The starting design is a 64-residue minibinder that lays the edge of its β-sheet against a bacterial DUF2251 domain-containing protein. Every structure and every shift in binding described here comes from computer prediction, not measurement.

The target's sequence is MTTEENLGNDDESFLIGEFSPDGKWCVTFEDNCETGYLYIQHINEKGETGDIFDHLWIYNQIMPPIRACKEVFILWNDDSTRACLIVDQECWGIFDLKSRRKLNAPRKDNVILEISFEVWEKGLDEKDGEKMKSVNDLNSLN

The binder starts as MRYRFVIIKYIKGKPIVHEYDDVDDYKIKELDNGRVQIFLYDEDGRLLSSRRAENESDVELYPR

A model of the two together, with the target as the first chain:
Amino acid sequence: MTTEENLGNDDESFLIGEFSPDGKWCVTFEDNCETGYLYIQHINEKGETGDIFDHLWIYNQIMPPIRACKEVFILWNDDSTRACLIVDQECWGIFDLKSRRKLNAPRKDNVILEISFEVWEKGLDEKDGEKMKSVNDLNSLN
Amino acid sequence: MRYRFVIIKYIKGKPIVHEYDDVDDYKIKELDNGRVQIFLYDEDGRLLSSRRAENESDVELYPR
């Protein structure tokens, strides 16, 4: 789904993204005017984006709306092993490709309780978050 | 490559440096609320980065 298709009602639908430094992955964040999702997609050797490999649900409704936020971007670490969503200096979701874990920030009512930056810096271990989809599922496509 | 982009942000007092050595073209789109969306493209026209920011002041570009 592209932002242009959602702009038919001119509501400033929200789509951002970032290729990993090694070029093998792309993480995107989309708000469809209600729900915020963070997606990760594999990039093939021709530089083409594959299907959505995995995702994180970030919120279902948020106040104030995401367009009221000042800064929203995807942060990758230098070795392309993890990426996160940063909203106004807060981490709202992490994909960790090394441990194969993913984690969204907890919510209390309609307020997101950020993931600490120390968690981002150390990465997710086997006790954090949820398991990402298997790389073997990706490699089993003949 | 036409540009090298450097974007430096401080998050919780820690510097985060985003360097893009492969930028061929860029766009800065002004949004309705006075904020911007920054798009960086490689030589193949592929979108390397898209981000929303309060303004363009934290972005440094260096022609190559």

Residues are the binder's unless marked as the target's. On the fifth strand, L48, S50 and R52 make backbone hydrogen bonds with target F19, G17 and V72. The first two strands cover a hydrophobic patch that includes target F73, L75 and F117, while Y20, S49 and R51 meet target E18. Each step alters the best design so far, called the reference, and is compared with it.

What do Y10F and K14E do? Y10, on the first strand, grazes target Q89. K14, on the second, lies against target F117 and forms a salt bridge with target E121. The variant underperforms in silico. F10 sits much as tyrosine did, but E14 keeps no lasting contact, plausibly because the target's glutamate repels it.

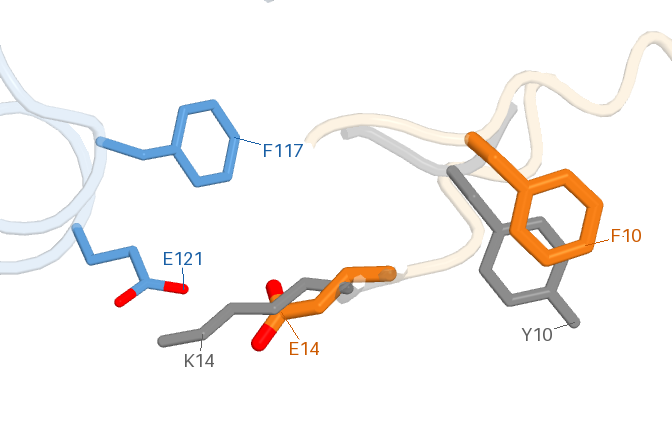
K14E and Y10F near target F117 and E121, with old side chains in gray, new ones in orange and target residues in blue. These views use one predicted model apiece and draw its polar contacts as dashes; the description keeps to bonds found in a majority of the models.

How do R51K and R52I fare on the fifth strand? R51 pairs with target E18 and rests on target F73, while R52 lies against target F14. The changes are predicted to be severely damaging. No reliable pose emerges, so contacts cannot show which is responsible.

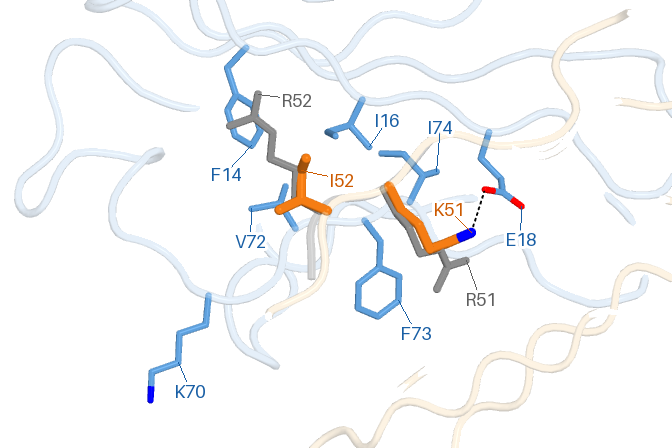
R52I and R51K, with target F14, E18, V72 and F73.

What about L48V with R51Y? L48 bonds to target F19 through its backbone, and R51 supplies a salt bridge to target E18. This variant ranks far lower and cannot be placed with confidence. Tyrosine cannot form that salt bridge, though valine may also contribute.

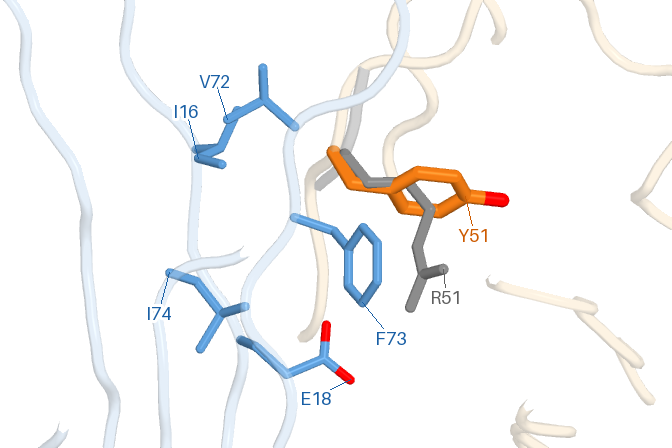
R51Y, with target I16, E18, V72 and F73.

What follows from I16Y and S50M? I16, on the second strand, nestles against target L75 and F117, and S50 pairs with the backbone of target G17. The pair is expected to reduce affinity sharply, and the pose becomes uncertain. One possibility is that tyrosine is too bulky for the hydrophobic patch.

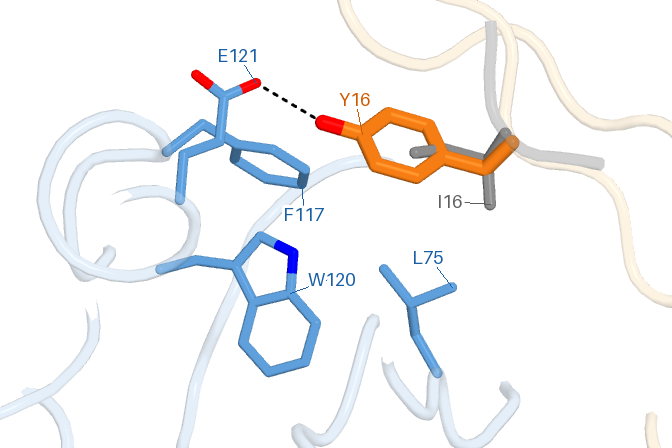
I16Y, with target L75, F117 and W120.

How does the design respond to Y20R and S49N? Y20, on the second strand, and S49, on the fifth, both hydrogen-bond to target E18. It underperforms badly in silico, with no dependable pose. The glutamate may need precisely placed hydroxyls more than another positive charge nearby.

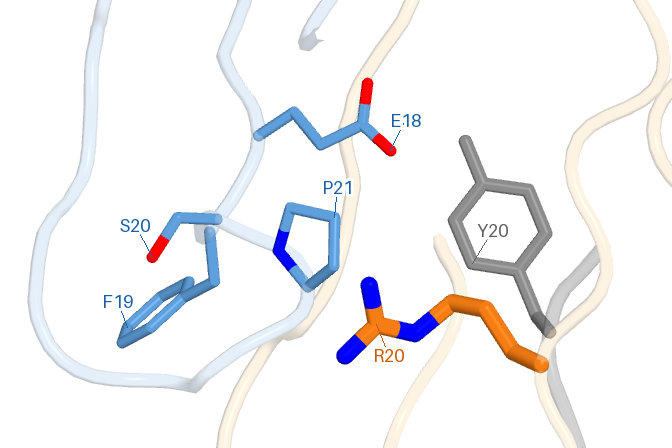
Y20R, with target E18, F19 and P21.

And Y20F with L48T? Y20 both touches and hydrogen-bonds to target E18, while L48 pairs with target F19. The result ranks much lower, again without a trustworthy pose. Phenylalanine lacks the bonding hydroxyl, but position 48 has also taken a β-branched residue in two poor variants, so either change could matter.

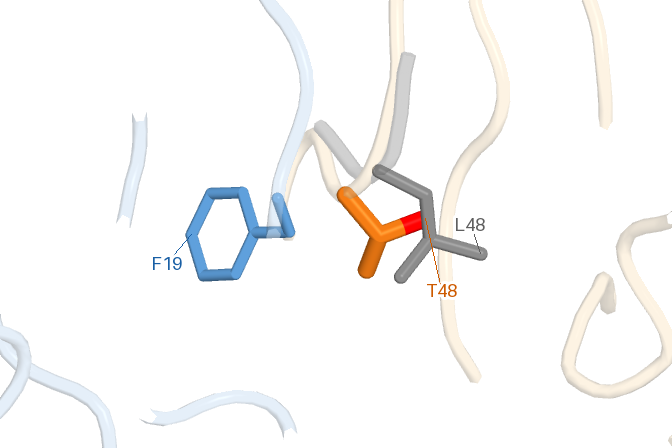
L48T beside target F19, with the variant laid onto the earlier design's pose.

What happens with R51F and R52M? These arginines contact target E18 and F73, and target F14 and V72, respectively. The combination is predicted to be highly damaging. F51 still touches target F73 and M52 adds target C69, but the salt bridges from position 51 to target E18 and from K9 to target E71 disappear. The extra packing apparently cannot make up for them.

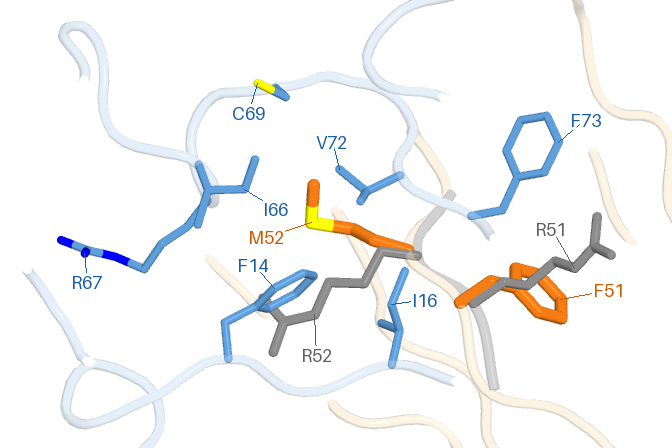
R52M and R51F, with target F14, C69, V72 and F73.

What comes of H18R and R52Y? H18, on the second strand, rests on target F73 and L75, and R52 on target F14. This variant outperforms the reference in silico and replaces it. R18 forms a salt bridge with target E18 and touches target P21. Y52 keeps the backbone bond, packs among target F14, R67 and V72, and hydrogen-bonds to the backbone of target R67. Both look useful, and their contributions cannot be separated.

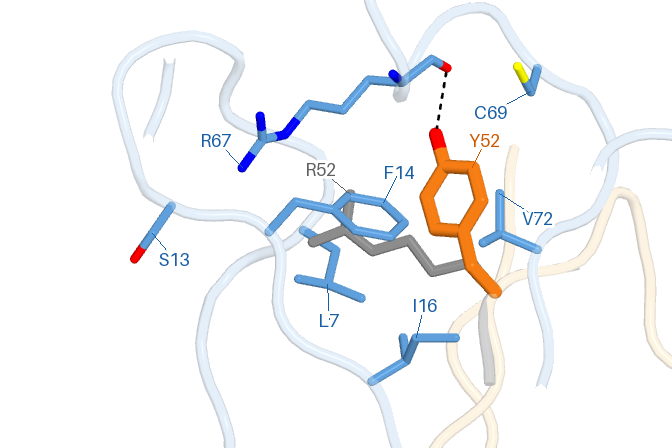
R52Y, with target F14, R67 and V72.

Where do K14F and S50L leave things? K14 contacts target F117 and E121, and S50 pairs with target G17. They are predicted to be tolerated, with no clear gain, so the reference stays. F14 keeps the packing without the salt bridge, and L50 retains the backbone bond while reaching target I16. Position 14 may therefore do without a positive charge, and position 50 seems to have room.

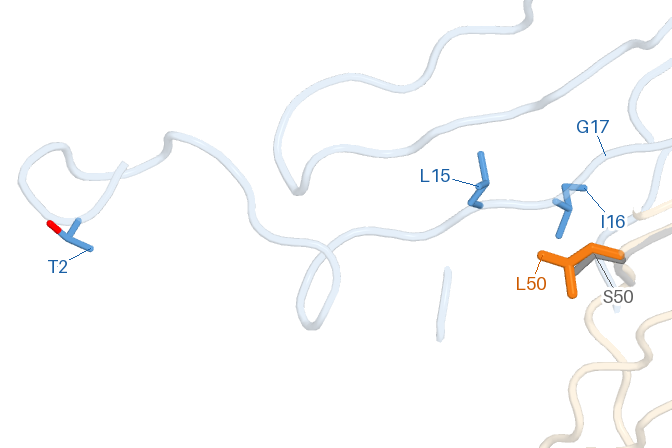
S50L, with target L15, I16 and G17.

What is the effect of L31V and A53V? L31, on the third strand, only brushes target L7 and G8, as A53, on the fifth, does target K70 and E71. The pair is expected to reduce affinity greatly. V31 loses touch and V53 gains nothing, while Y52 loses its hold on target R67 and E54 its backbone bond to target K70. Valine at 53 may distort the end of the strand.

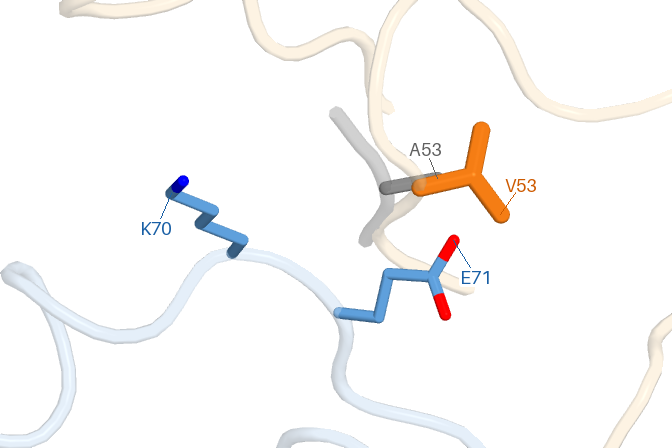
A53V, with target K70 and E71.

How do K9N and D32K compare? K9, on the first strand, touches target F73 and forms a salt bridge with target E71. D32, in a loop, has no stable partner. The changes are predicted to be advantageous, and this variant becomes the reference. N9 lies against target F73 and L75, K32 touches target G8, and I11 gains target L75 and W120, although K9's and K14's salt bridges are gone. The shorter residue may let the first strand settle closer, while lysine may suit the target's acidic N-terminal stretch.

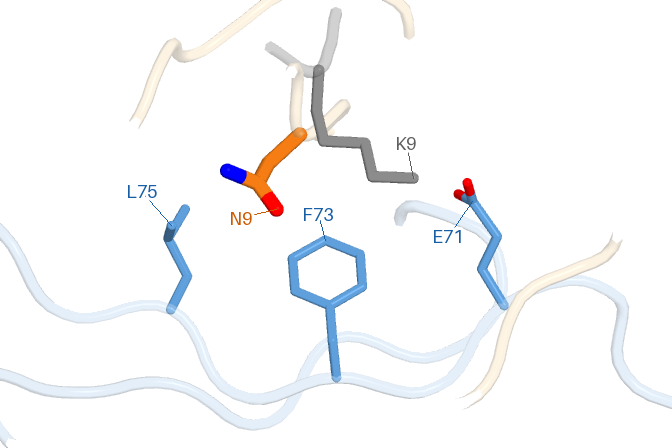
K9N, with target E71, F73 and L75.

What do Q37M and Y52F bring? Q37, on the fourth strand, now touches target L7. Y52 contacts target L7, F14, R67 and V72. The variant ranks far lower. The binder shifts, M37 makes only glancing contacts, and F52 keeps some packing but neither hydrogen bond. The missing hydroxyl is a likely cause, though it is not tested alone.

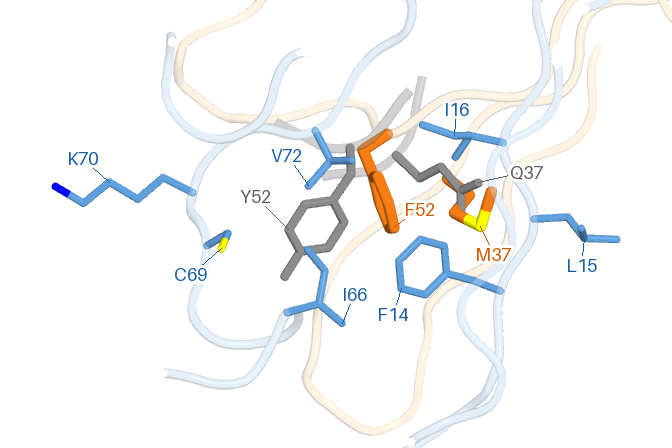
Y52F and Q37M, with target F14, L15, I16 and V72.

What about Q37K with A53G? Q37 rests on target L7, and A53 skims target K70 and E71. This pair underperforms in silico. K37 adds a hydrogen bond to the backbone of target L15, yet N9 and I11 lose target L75. Glycine may loosen the fifth strand, but the local contacts do not explain the result.

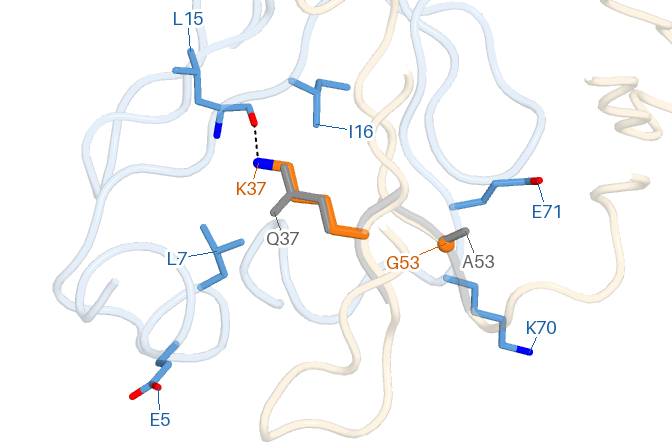
Q37K and A53G, with target L7, L15, K70 and E71.

How do K12H and Q37W turn out? K12, in a loop, has a backbone bond to target Q89 and a salt bridge to target E114, while Q37 touches target L7. The variant ranks about level, and the reference stands. H12 keeps the backbone bond and hydrogen-bonds to target E114. W37 spreads over target L7, F14 and I16, but L31 and Y52 each lose a contact, perhaps cancelling the benefit.

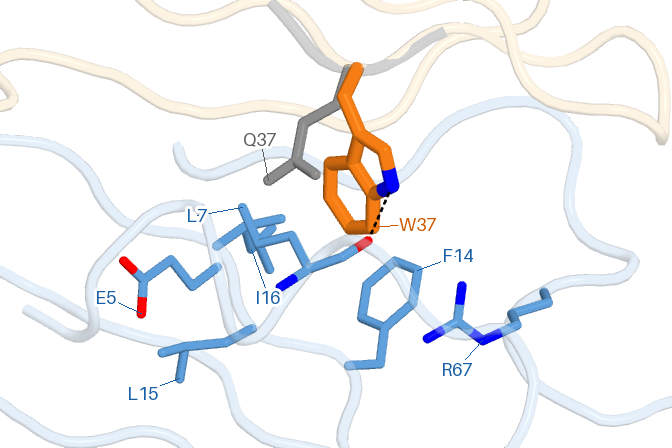
Q37W, with target L7, F14 and I16.

What results from R51N and Y52R? R51 now just packs against target F73, and Y52 sits among target L7, F14, R67 and V72. Affinity is expected to fall steeply. N51 still touches target F73. R52 finds a salt bridge with target D11 but brings its charge close to target R67, where tyrosine made a hydrogen bond. That repulsion may contribute, as may the loosened packing on target L75.

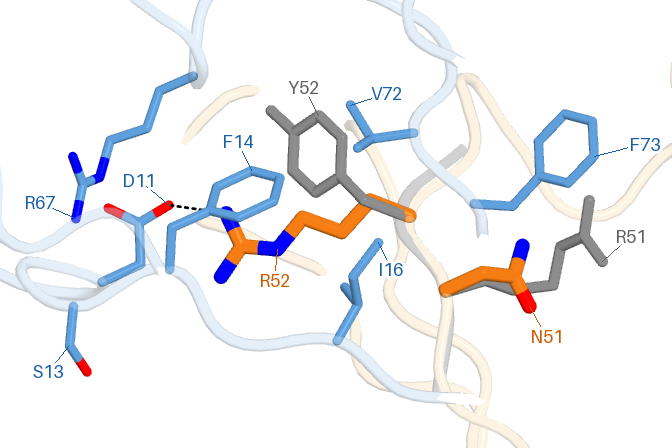
Y52R and R51N, with target D11, F14, R67 and F73.

What happens under R18F and F39L? R18 pairs with target E18 and touches target P21, and F39, on the fourth strand, rests on target E4. The variant underperforms by a wide margin in silico. The binder moves, F18 turns to target F73 and L75, and L39 loses contact. Giving up the salt bridge seems the likelier cost.

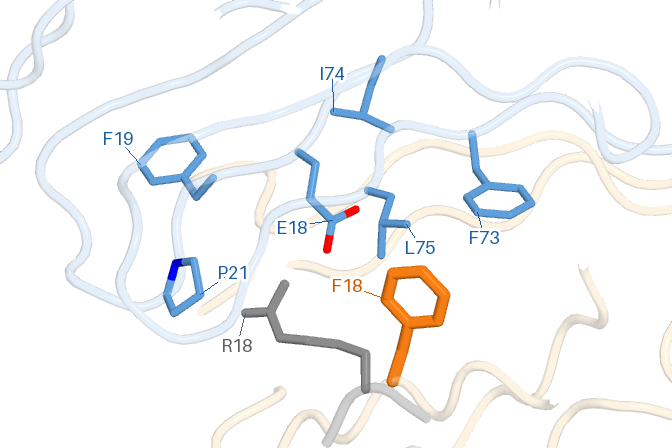
R18F, with target E18, P21, F73 and L75.

How do L31G and K32H do? L31 lies against target L7 and G8, and K32 against target G8. They are predicted to be damaging. G31 has no lasting contact, H32 turns to target R67, and the first strand loses packing on target L75. As with valine earlier, shortening residue 31 may weaken the hold on the target's N-terminal loop.

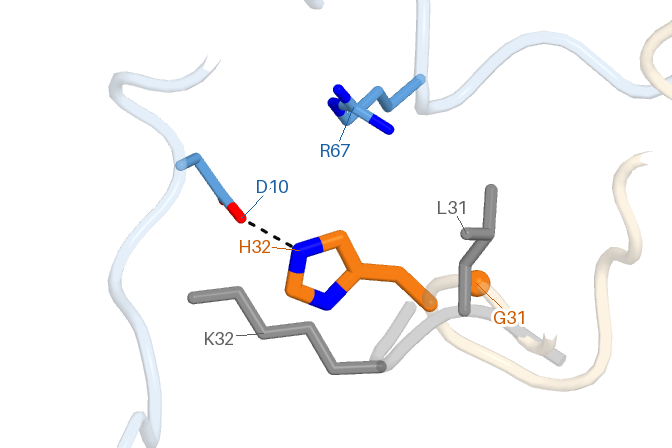
K32H and L31G near target D10 and R67, with the old binder laid onto the new pose.

What about K12R and L48K? K12 engages target Q89 and E114, and L48 pairs with target F19. The variant ranks lower. Both new residues keep those interactions, although L31 loses target G8 and F39 loses target E4. The contacts offer little explanation, but every replacement of L48 has come in a poorer variant.

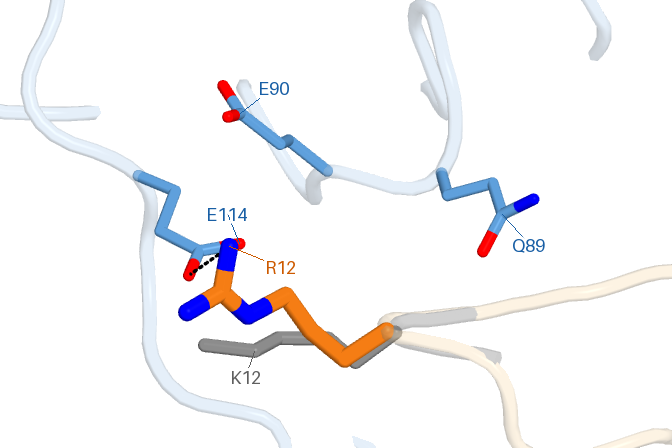
K12R, with target Q89, E90 and E114.

How does the reference take F39L and R51K? F39 touches target E4, and R51 target F73. The pair is predicted to be tolerated, without improving on the reference. L39 barely reaches target E4, while K51 preserves the packing. In hindsight, this points to R18F as the costly partner of F39L. It also casts suspicion on R52I over R51K, although that pair was tried before R18 took over the salt bridge to target E18.

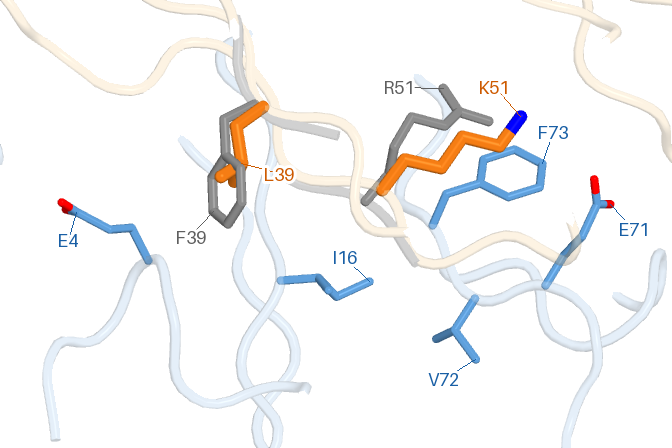
R51K and F39L, with target E4, V72 and F73.

The best design overall carries K9N, H18R, D32K and R52Y. It ranks far higher than the start, and its interface is confidently predicted.

Its sequence is MRYRFVIINYIKGKPIVREYDDVDDYKIKELKNGRVQIFLYDEDGRLLSSRYAENESDVELYPR

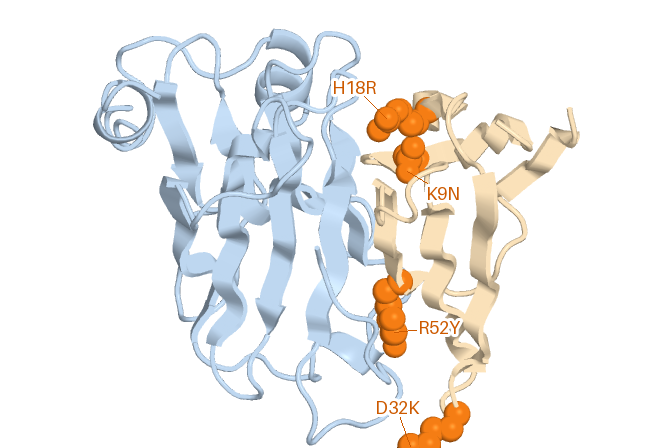
The final complex, with the target in pale blue, the binder in pale orange and side chains that differ from the start as orange spheres.

For this target, the predictions favor an intact edge strand, with residues 48, 50, 52 and 54 bonded to the backbone of target F19, G17, V72 and K70. They favor tyrosine at 52, whose ring packs on target F14 while its hydroxyl can reach the backbone of target R67, and arginine at 18 joining the hydroxyls of Y20 and S49 around target E18. The hydrophobic patch around target L75 appears to suit a compact N9 beside isoleucines at 11 and 16, while L31 and K32 hold the target's N-terminal loop.

Position 51 does best with a long, basic side chain, and positions 12, 14, 37, 39 and 50 each accept some variation. The predictions argue against an acid at 14, aromatics at 16, 18 or 51, shortening L31, and replacing Y20, L48, Y52 or A53, with the caution that all these changes were tried in pairs.